The target is a PepSY domain-containing protein from Hyphomicrobiales.

Target sequence: MQPRAGAVRSTGETAPADLQLLCASEAATRLGTTESVLPVSSMAGPNGTYQVNLAVGSGQAVCFVDNNGIVQSVTMV

Starting nanobody, numbered sequentially along the chain: DVQLQESGGGLVQAGGSLRLSCAASGSISSFYVVGWWRQAPGKEREFVARILSTGSIYLADSVKGRFTISIDSAENTLALQMNRLKPEDTAVYYCFAYNVIDYWGQGTQVTVSS

Predicted complex (target, then binder):
Amino acid sequence: MQPRAGAVRSTGETAPADLQLLCASEAATRLGTTESVLPVSSMAGPNGTYQVNLAVGSGQAVCFVDNNGIVQSVTMV
Amino acid sequence: DVQLQESGGGLVQAGGSLRLSCAASGSISSFYVVGWWRQAPGKEREFVARILSTGSIYLADSVKGRFTISIDSAENTLALQMNRLKPEDTAVYYCFAYNVIDYWGQGTQVTVSS
């Protein structure tokens, strides 16, 4: 067991490439942005989802997506 | 600059078929996501089908088994084959591509009469 300072991190795998792309594409659509949207990291999320962190221009958004590719939410941080 | 142009829409009776095509000014296979969305009068735009650069295909539940999405690399087009059409499929259909930003076509009307 490795001690960690700071925030608690989820243990888990990165999201499959499909789900990261679905998050980025869906975020570009839902946010209505002309800025670039790209996945930058991912982790296991709650309730059988993945959290995908997105760069949106110079900002960030968080996307939750299930294993079937249904994007549940996109939120600017 | 990417331009997308849909064709193949029209009026069809329920149970019929239509094939939509989308021509792209750039290589269609270079996008991370290509696909189709639709918007019926008084409703929000909804997802229909997409192909990811990974090769994976996703279809909305309402069209599974009836619609097929494909890329014709030789013609540089995205296609949507729509079979067993229902009045509920009546909408403007938009070609869509994503490669860090969204690109949208102008839309083509599909009207399914009973």
């Amino acid at each position: 067991m490795q001690p960690r300072a700071g925030a608690v991190r989820s243990t888990g795998e990165t999201a499959p490439a499909d789900l990261q792309l679905l998050c980025a594409s869906e975020a570009a659509t839902r946010l209505g942005t002309t800025e670039s949207v790209l996945p930058v990291s991912s982790m296991a999320g709650p309730n059988g989802t993945y959290q995908v962190n997105l760069a949106v221009g110079s900002g960030q958004a968080v996307c939750f997506v299930d294993n079937n590719g249904i994007v549940q939410s996109v939120t600017m941080v | 600059d990417v331009q997308l142009q849909e064709s193949g829409g029209g009026l069809v009776q329920a149970g019929g078929s239509l094939r939509l095509s989308c021509a792209a000014s750039g290589s269609i296979s270079s996008f991370y996501v290509v696909g189709w969305w639709r918007q019926a009068p008084g409703k929000e735009r909804e997802f229909v089908a997409r192909i990811l650069s990974t090769g994976s295909i996703y279809l909305a539940d309402s069209v599974k088994g009836r619609f097929t999405i494909s890329i014709d690399s030789a013609e540089n087009t995205l296609a949507l084959q729509m079979n067993r059409l229902k009045p509920e499929d009546t909408a403007v259909y938009y070609c869509f591509a994503y490669n860090v930003i969204d690109y949208w076509g102008q839309g083509t009307q599909v009207t399914v009469s009973s």

All structures and effects on binding described here come from computed models of the complex, not from measurements.

What happens when the candidate carries Y98S, in the binder's CDR3?

Prediction: The complex is strongly destabilized. In the parent sequence, Tyr98 lies against the target's helical Ala24, Ser25 and Ala28 and hydrogen-bonds to the backbone of its Val37, in a strand. With serine, no reliable binding pose emerges. Serine has a hydroxyl too, but it probably lacks the reach to link helix and strand.

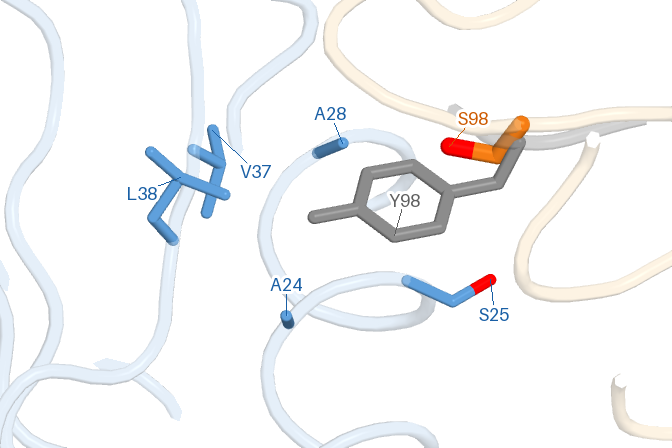
Y98S laid onto the parent's pose near target Ala24, Ser25, Ala28 and Val37, with the old side chain gray, the new one orange and target residues blue. Dashes in these pictures mark polar contacts in a single prediction; the text goes by what most predictions agree on, which may be fewer bonds.

How does F96T, also in CDR3, fare?

Prediction: The change is harmful. The binder's Phe96 only grazes the target's Ser25 and Thr29, and threonine makes no lasting contact. Elsewhere, binder Arg45 gains a hydrogen bond to the target's Thr29 backbone, while binder Tyr98 loses touch with target Ala28. A small polar residue may support the neighboring side chains less well.

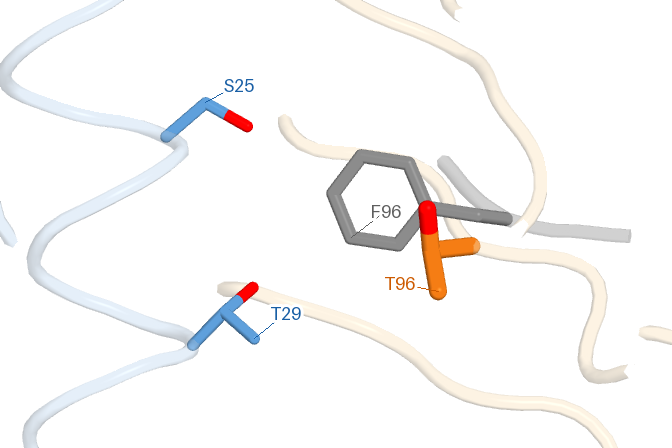
F96T beside target Ser25 and Thr29.

What does removing a charge from CDR3 with D102N do?

Prediction: It destabilizes the complex. The binder's Asp102 rests against the target's Ala28 and hydrogen-bonds to Thr29, including its backbone. Asparagine keeps the Ala28 contact and some bonding to Thr29, but its backbone partner becomes the target's Ser25. The carboxylate may suit this part of the helix better than an amide does.

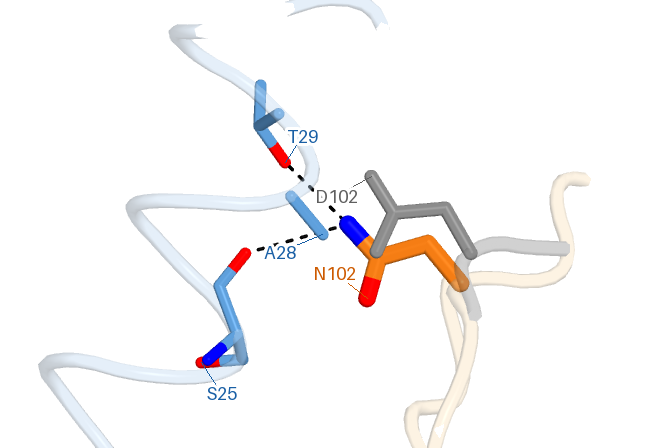
D102N with target Ser25, Ala28 and Thr29.

Can CDR2 take an acid, as in L52D?

Prediction: This candidate is far less stable in complex. The binder's Leu52 nestles among the target's Asp18, Leu21 and Leu22, whereas the aspartate version finds no convincing pose. The change would put a charge against nonpolar leucines and next to another acid, both likely to be costly.

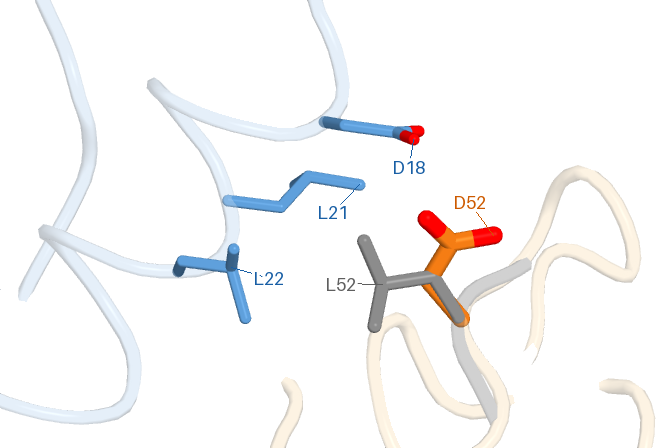
L52D laid onto the parent's pose, with target Asp18, Leu21 and Leu22.

What if one CDR2 ring replaces another, through Y58H?

Prediction: The effect is very harmful. The binder's Tyr58 hydrogen-bonds to the target's Asp18 and presses against both Asp18 and Leu22. Histidine merely brushes Leu22, and the binder's Leu52 loses its own contact with that leucine. The shorter ring apparently cannot cover the nonpolar surface and reach the acid.

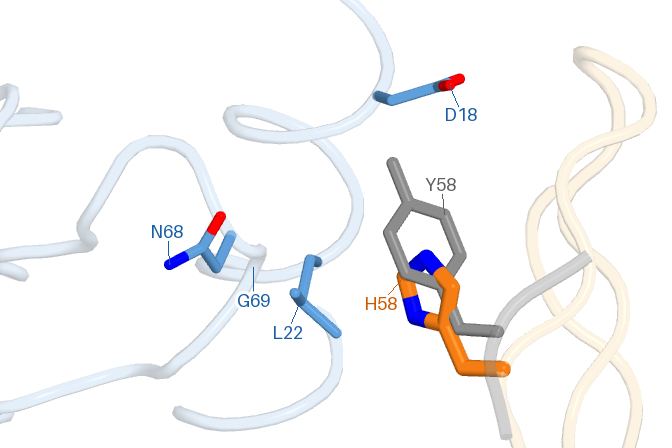
Y58H with target Asp18, Leu22, Asn68 and Gly69.

How does a positive charge in CDR2, from T54R, affect the complex?

Prediction: It destabilizes it sharply. The binder's Thr54 hydrogen-bonds to the target's Asp18. Arginine lies along the target's Ala17 and Asp18 and bonds to Asp18 through its own backbone, but forms no salt bridge. Meanwhile, binder Tyr58 loses its hydrogen bond and packing with Asp18, so the long side chain may unsettle the arrangement around that acid.

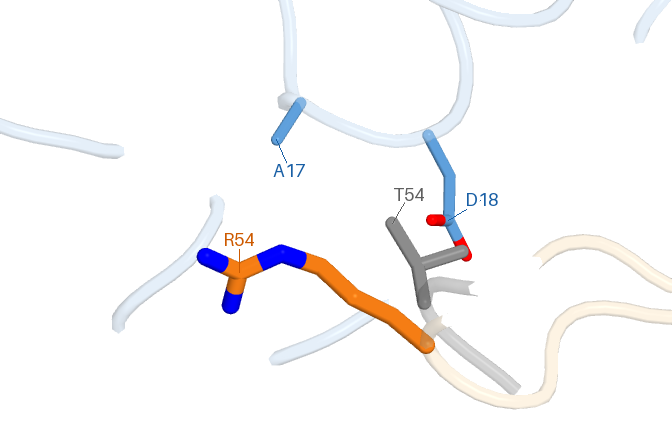
T54R near target Ala17 and Asp18, with the old binder laid onto the new pose.

What about the neighboring CDR2 change, S53D?

Prediction: Here the harm is large. The binder's Ser53 makes only glancing contact with the target's Leu21, yet aspartate leaves the model without a dependable pose. So faint a contact does not explain the result. An extra acid on a loop facing the target's Asp18 might be repelled, or might distort the loop.

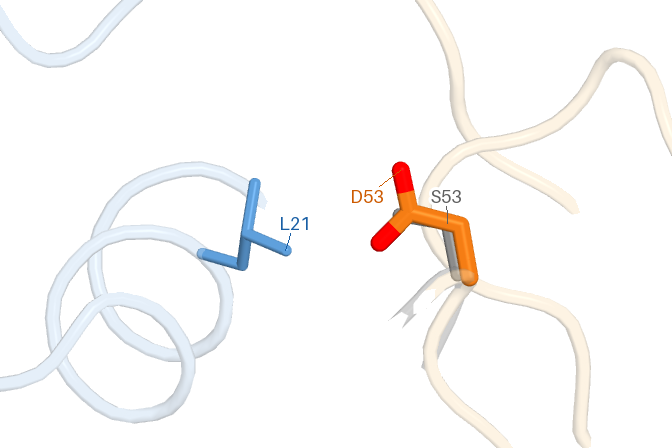
S53D laid onto the parent's pose beside target Leu21.

What follows from L52P, a different nonpolar residue in CDR2?

Prediction: The complex is greatly destabilized. The contacts of the binder's Leu52 with the target's Asp18, Leu21 and Leu22 give way to an uncertain pose. Proline has little reach, restricts the backbone and lacks an amide hydrogen, so being nonpolar is probably not enough here.

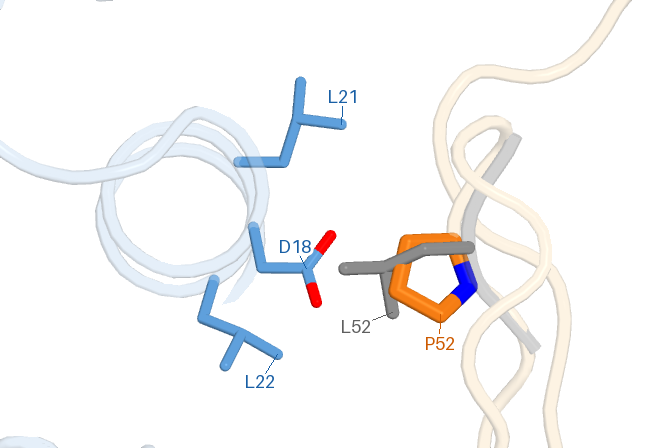
L52P laid onto the parent's pose, with target Asp18, Leu21 and Leu22.

Back in CDR3, what does F96M bring?

Prediction: It stabilizes the complex, and F96M joins the parent sequence. The binder's Phe96 skims the target's Ser25 and Thr29, and methionine skims only Ser25, so direct contacts do not account for the gain. Perhaps a flexible, fairly large nonpolar side chain fits among its neighbors better than either a rigid ring or a small threonine.

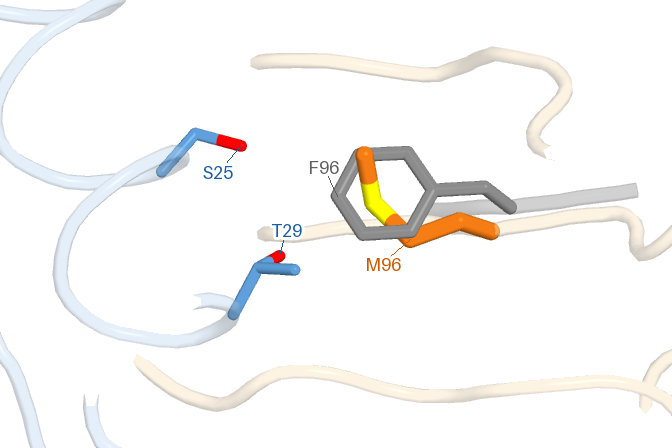
F96M beside target Ser25 and Thr29.

What happens when R50D reverses a charge in CDR2?

Prediction: The reversal is severely harmful. The binder's Arg50 forms a salt bridge with the target's Glu26 and leans on its Leu22. With aspartate, the candidate has no trustworthy pose. An acid facing Glu26 would likely turn attraction into repulsion.

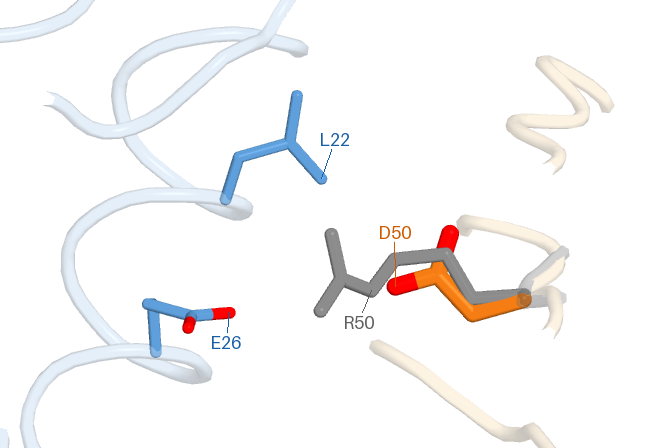
R50D laid onto the parent's pose, with target Leu22 and Glu26.

How does the smaller side chain of D102S perform in CDR3?

Prediction: It is harmful. The binder's Asp102 touches the target's Ala28 and hydrogen-bonds to its Thr29, whereas serine loses that bonding and scarcely reaches Ser25 and Ala28. Since asparagine also falls short, both the length and the charge of aspartate may matter.

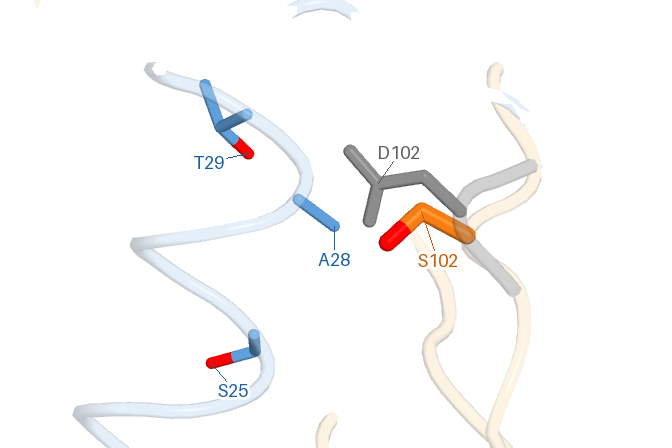
D102S with target Ser25, Ala28 and Thr29.

What does a long, charged side chain do in CDR3, as in Y98K?

Prediction: A large destabilization follows. The binder's Tyr98 covers the target's Ala24, Ser25 and Ala28 and bonds to its Val37 backbone, but the lysine candidate settles into no clear pose. Lysine has length and can donate hydrogen bonds, yet it offers no flat face, and its charge probably suits this uncharged patch poorly.

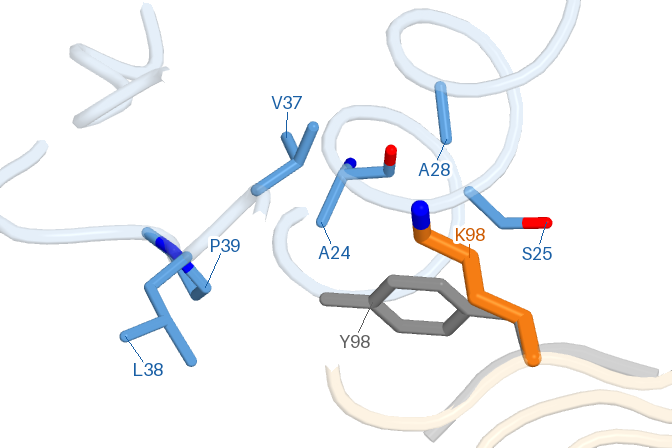
Y98K laid onto the parent's pose near target Ala24, Ser25, Ala28 and Val37.

And what of a larger ring at that position, with Y98W?

Prediction: This is very harmful as well. Tryptophan keeps tyrosine's contacts with the target's Ala24 and Ser25, but loses Ala28 and the hydrogen bond to the Val37 backbone. The binder's Asp102 also stops bonding to the target's Thr29. The bulkier ring seems to disturb the fit of CDR3 beyond its own position.

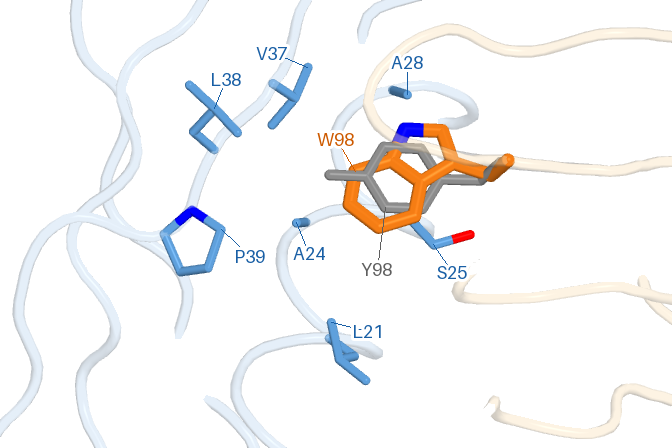
Y98W near target Ala24, Ser25, Ala28 and Val37.

Where does Y98M leave the candidate?

Prediction: Its complex is much less stable than the parent's. No credible pose remains to replace tyrosine's hold on the target's helix and Val37 backbone. Methionine supplies nonpolar surface, but neither ring nor hydroxyl. Taken with serine, lysine and tryptophan, this suggests that the site needs tyrosine's particular combination of shape and hydrogen bonding.

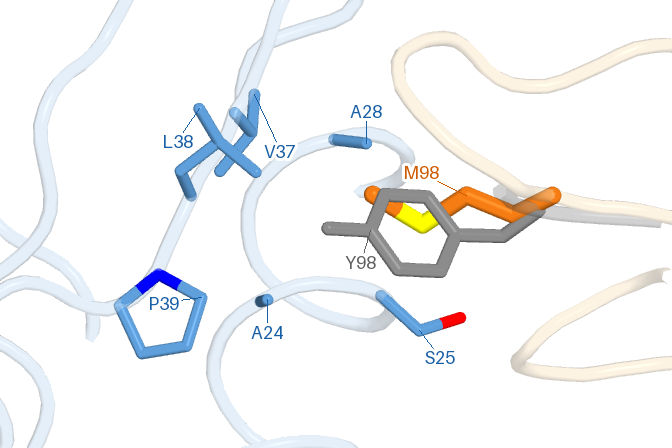
Y98M laid onto the parent's pose near target Ala24, Ser25, Ala28 and Val37.

What if R50V makes a charged CDR2 position small and nonpolar?

Prediction: The change is harmless but brings no gain, and the parent sequence stays. Arginine's salt bridge to the target's Glu26 and its contact with Leu22 disappear. The binder adopts a different pose, in which Val50 lightly touches the target's Gln51. The tie therefore compares different ways of docking, and does not show that the original pose can spare arginine.

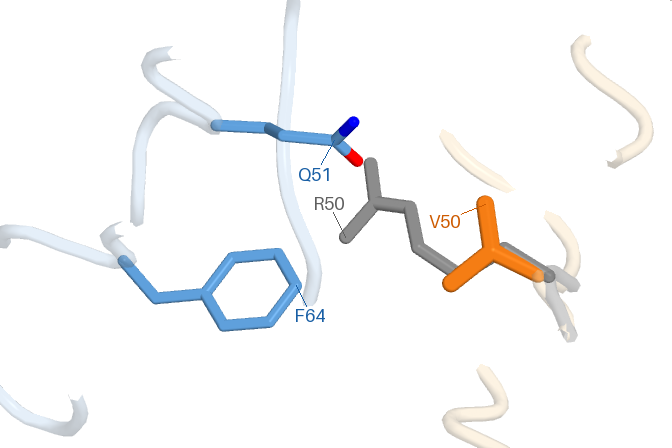
R50V near target Gln51 and Phe64, with the old binder laid onto the new pose.

What comes of swapping isomers in CDR2 with L52I?

Prediction: The swap is helpful, and L52I is carried forward alongside F96M. Like leucine, the binder's Ile52 sits against the target's Asp18, Leu21 and Leu22. Binder Val33 now reaches target Leu21, and binder Thr54 and Ser56 pack against Asp18, although Thr54 gives up its hydrogen bond. Branching closer to the backbone may keep the nonpolar contact while letting the neighbors fit more snugly.

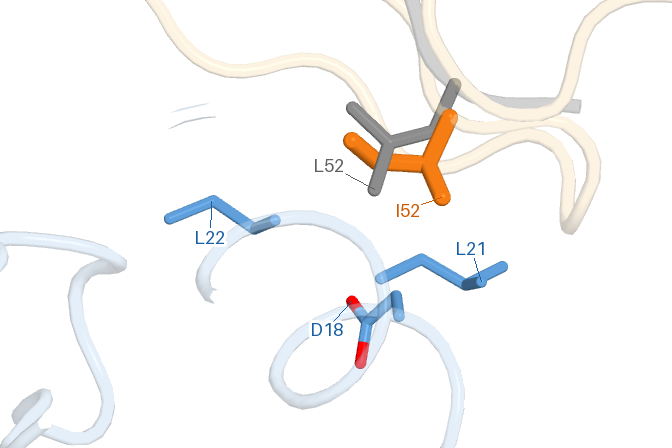
L52I with target Asp18, Leu21 and Leu22.

How does Y58R, in the same loop, turn out?

Prediction: It destabilizes the complex heavily. In the current parent sequence, Tyr58 hydrogen-bonds to the target's Asp18 and contacts its Leu19, Leu22, Asn68 and Gly69. Arginine could in principle pair with Asp18, but no well-defined pose is found. As with histidine, the likely problem is losing a broad ring with a well-placed hydroxyl.

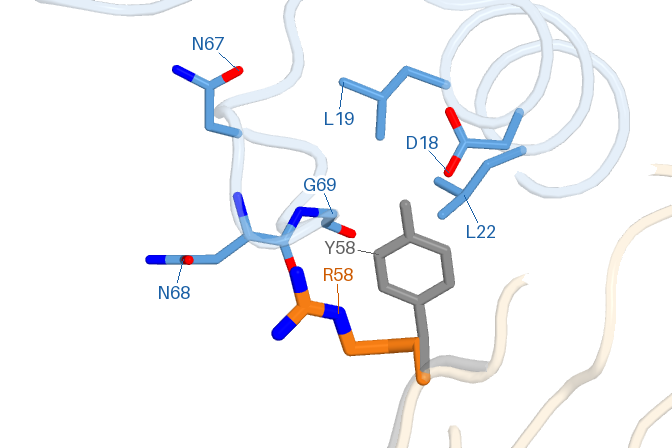
Y58R laid onto the parent's pose near target Asp18, Leu19, Leu22, Asn68 and Gly69.

What is the effect of R50K, one CDR2 base for another?

Prediction: It is highly harmful. Lysine preserves the salt bridge to the target's Glu26 but loses arginine's contact with Leu22. In this pose, charge alone seems insufficient, and arginine's broad, flat end may supply useful packing. That loss cannot fully explain the result, since valine lacks both contacts and matches its parent by docking differently.

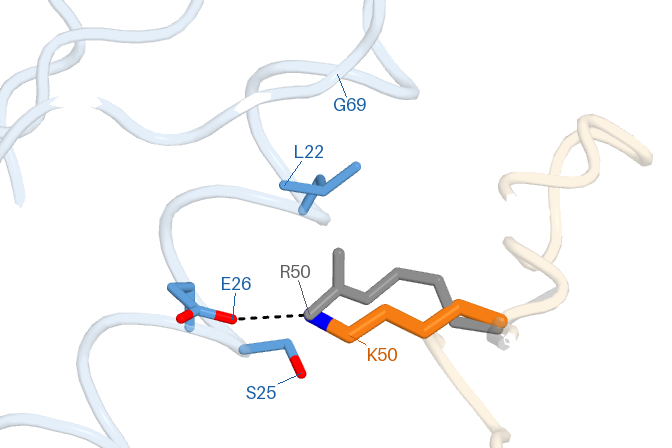
R50K with target Leu22, Ser25, Glu26 and Gly69.

What does the more polar side chain of I101T do in CDR3?

Prediction: It is harmless, leaving stability about the same, and the parent sequence is kept. Isoleucine and threonine alike only skirt the target's loop at Thr34, Glu35 and Ser36. This binder position probably lies too far toward the rim for the difference to matter.

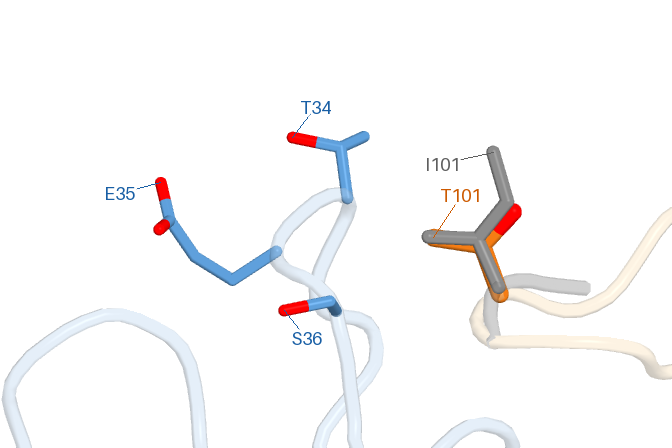
I101T beside target Thr34, Glu35 and Ser36.

The best design overall carries L52I/F96M, and it is predicted to form a much more stable complex than the starting nanobody, with a confidently modelled interface.

Final sequence: DVQLQESGGGLVQAGGSLRLSCAASGSISSFYVVGWWRQAPGKEREFVARIISTGSIYLADSVKGRFTISIDSAENTLALQMNRLKPEDTAVYYCMAYNVIDYWGQGTQVTVSS

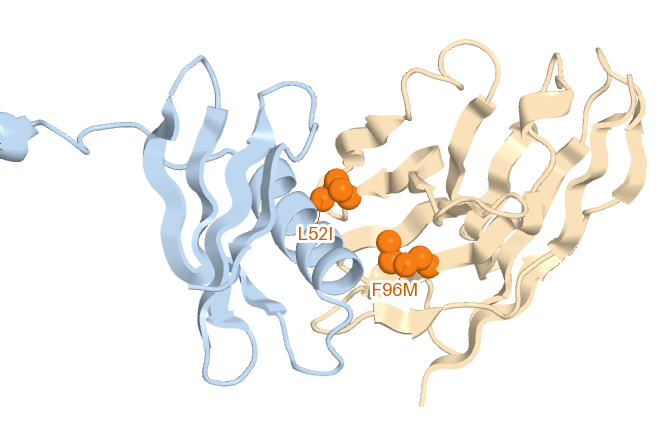
The whole final complex, with the target pale blue, the binder pale orange and the side chains changed from the start as orange spheres.

So what does this target want from a binder? The predictions favor covering its helical surface from Asp18 to Thr29, with nonpolar side chains over Leu21 and Leu22 and well-placed partners for the acids. In the binder's CDR2, that means a branched nonpolar residue at 52, preferably isoleucine, and tyrosine at 58, which joins Ser56 in hydrogen bonding to the target's Asp18. For this pose they favor arginine at binder position 50, pairing with target Glu26 while touching Leu22.

In CDR3, they favor tyrosine at 98 to link the target's helix to its Val37 backbone, aspartate at 102 to bond to its Thr29, and methionine at 96. The binder's Val100 also bonds backbone to backbone with target Val37, and its Tyr32, Val33, Trp37 and Trp104 add packing along the helix, though none of these is varied here. Binder position 101 tolerates threonine.

The predictions argue against acids at binder positions 50, 52 and 53, proline at 52, threonine at 96, and every tested replacement for Tyr58, Tyr98 or Asp102. They also disfavor arginine at 54 or 58 and lysine at 50: a positive charge near one of this target's acids appears to be no substitute for a side chain that fits.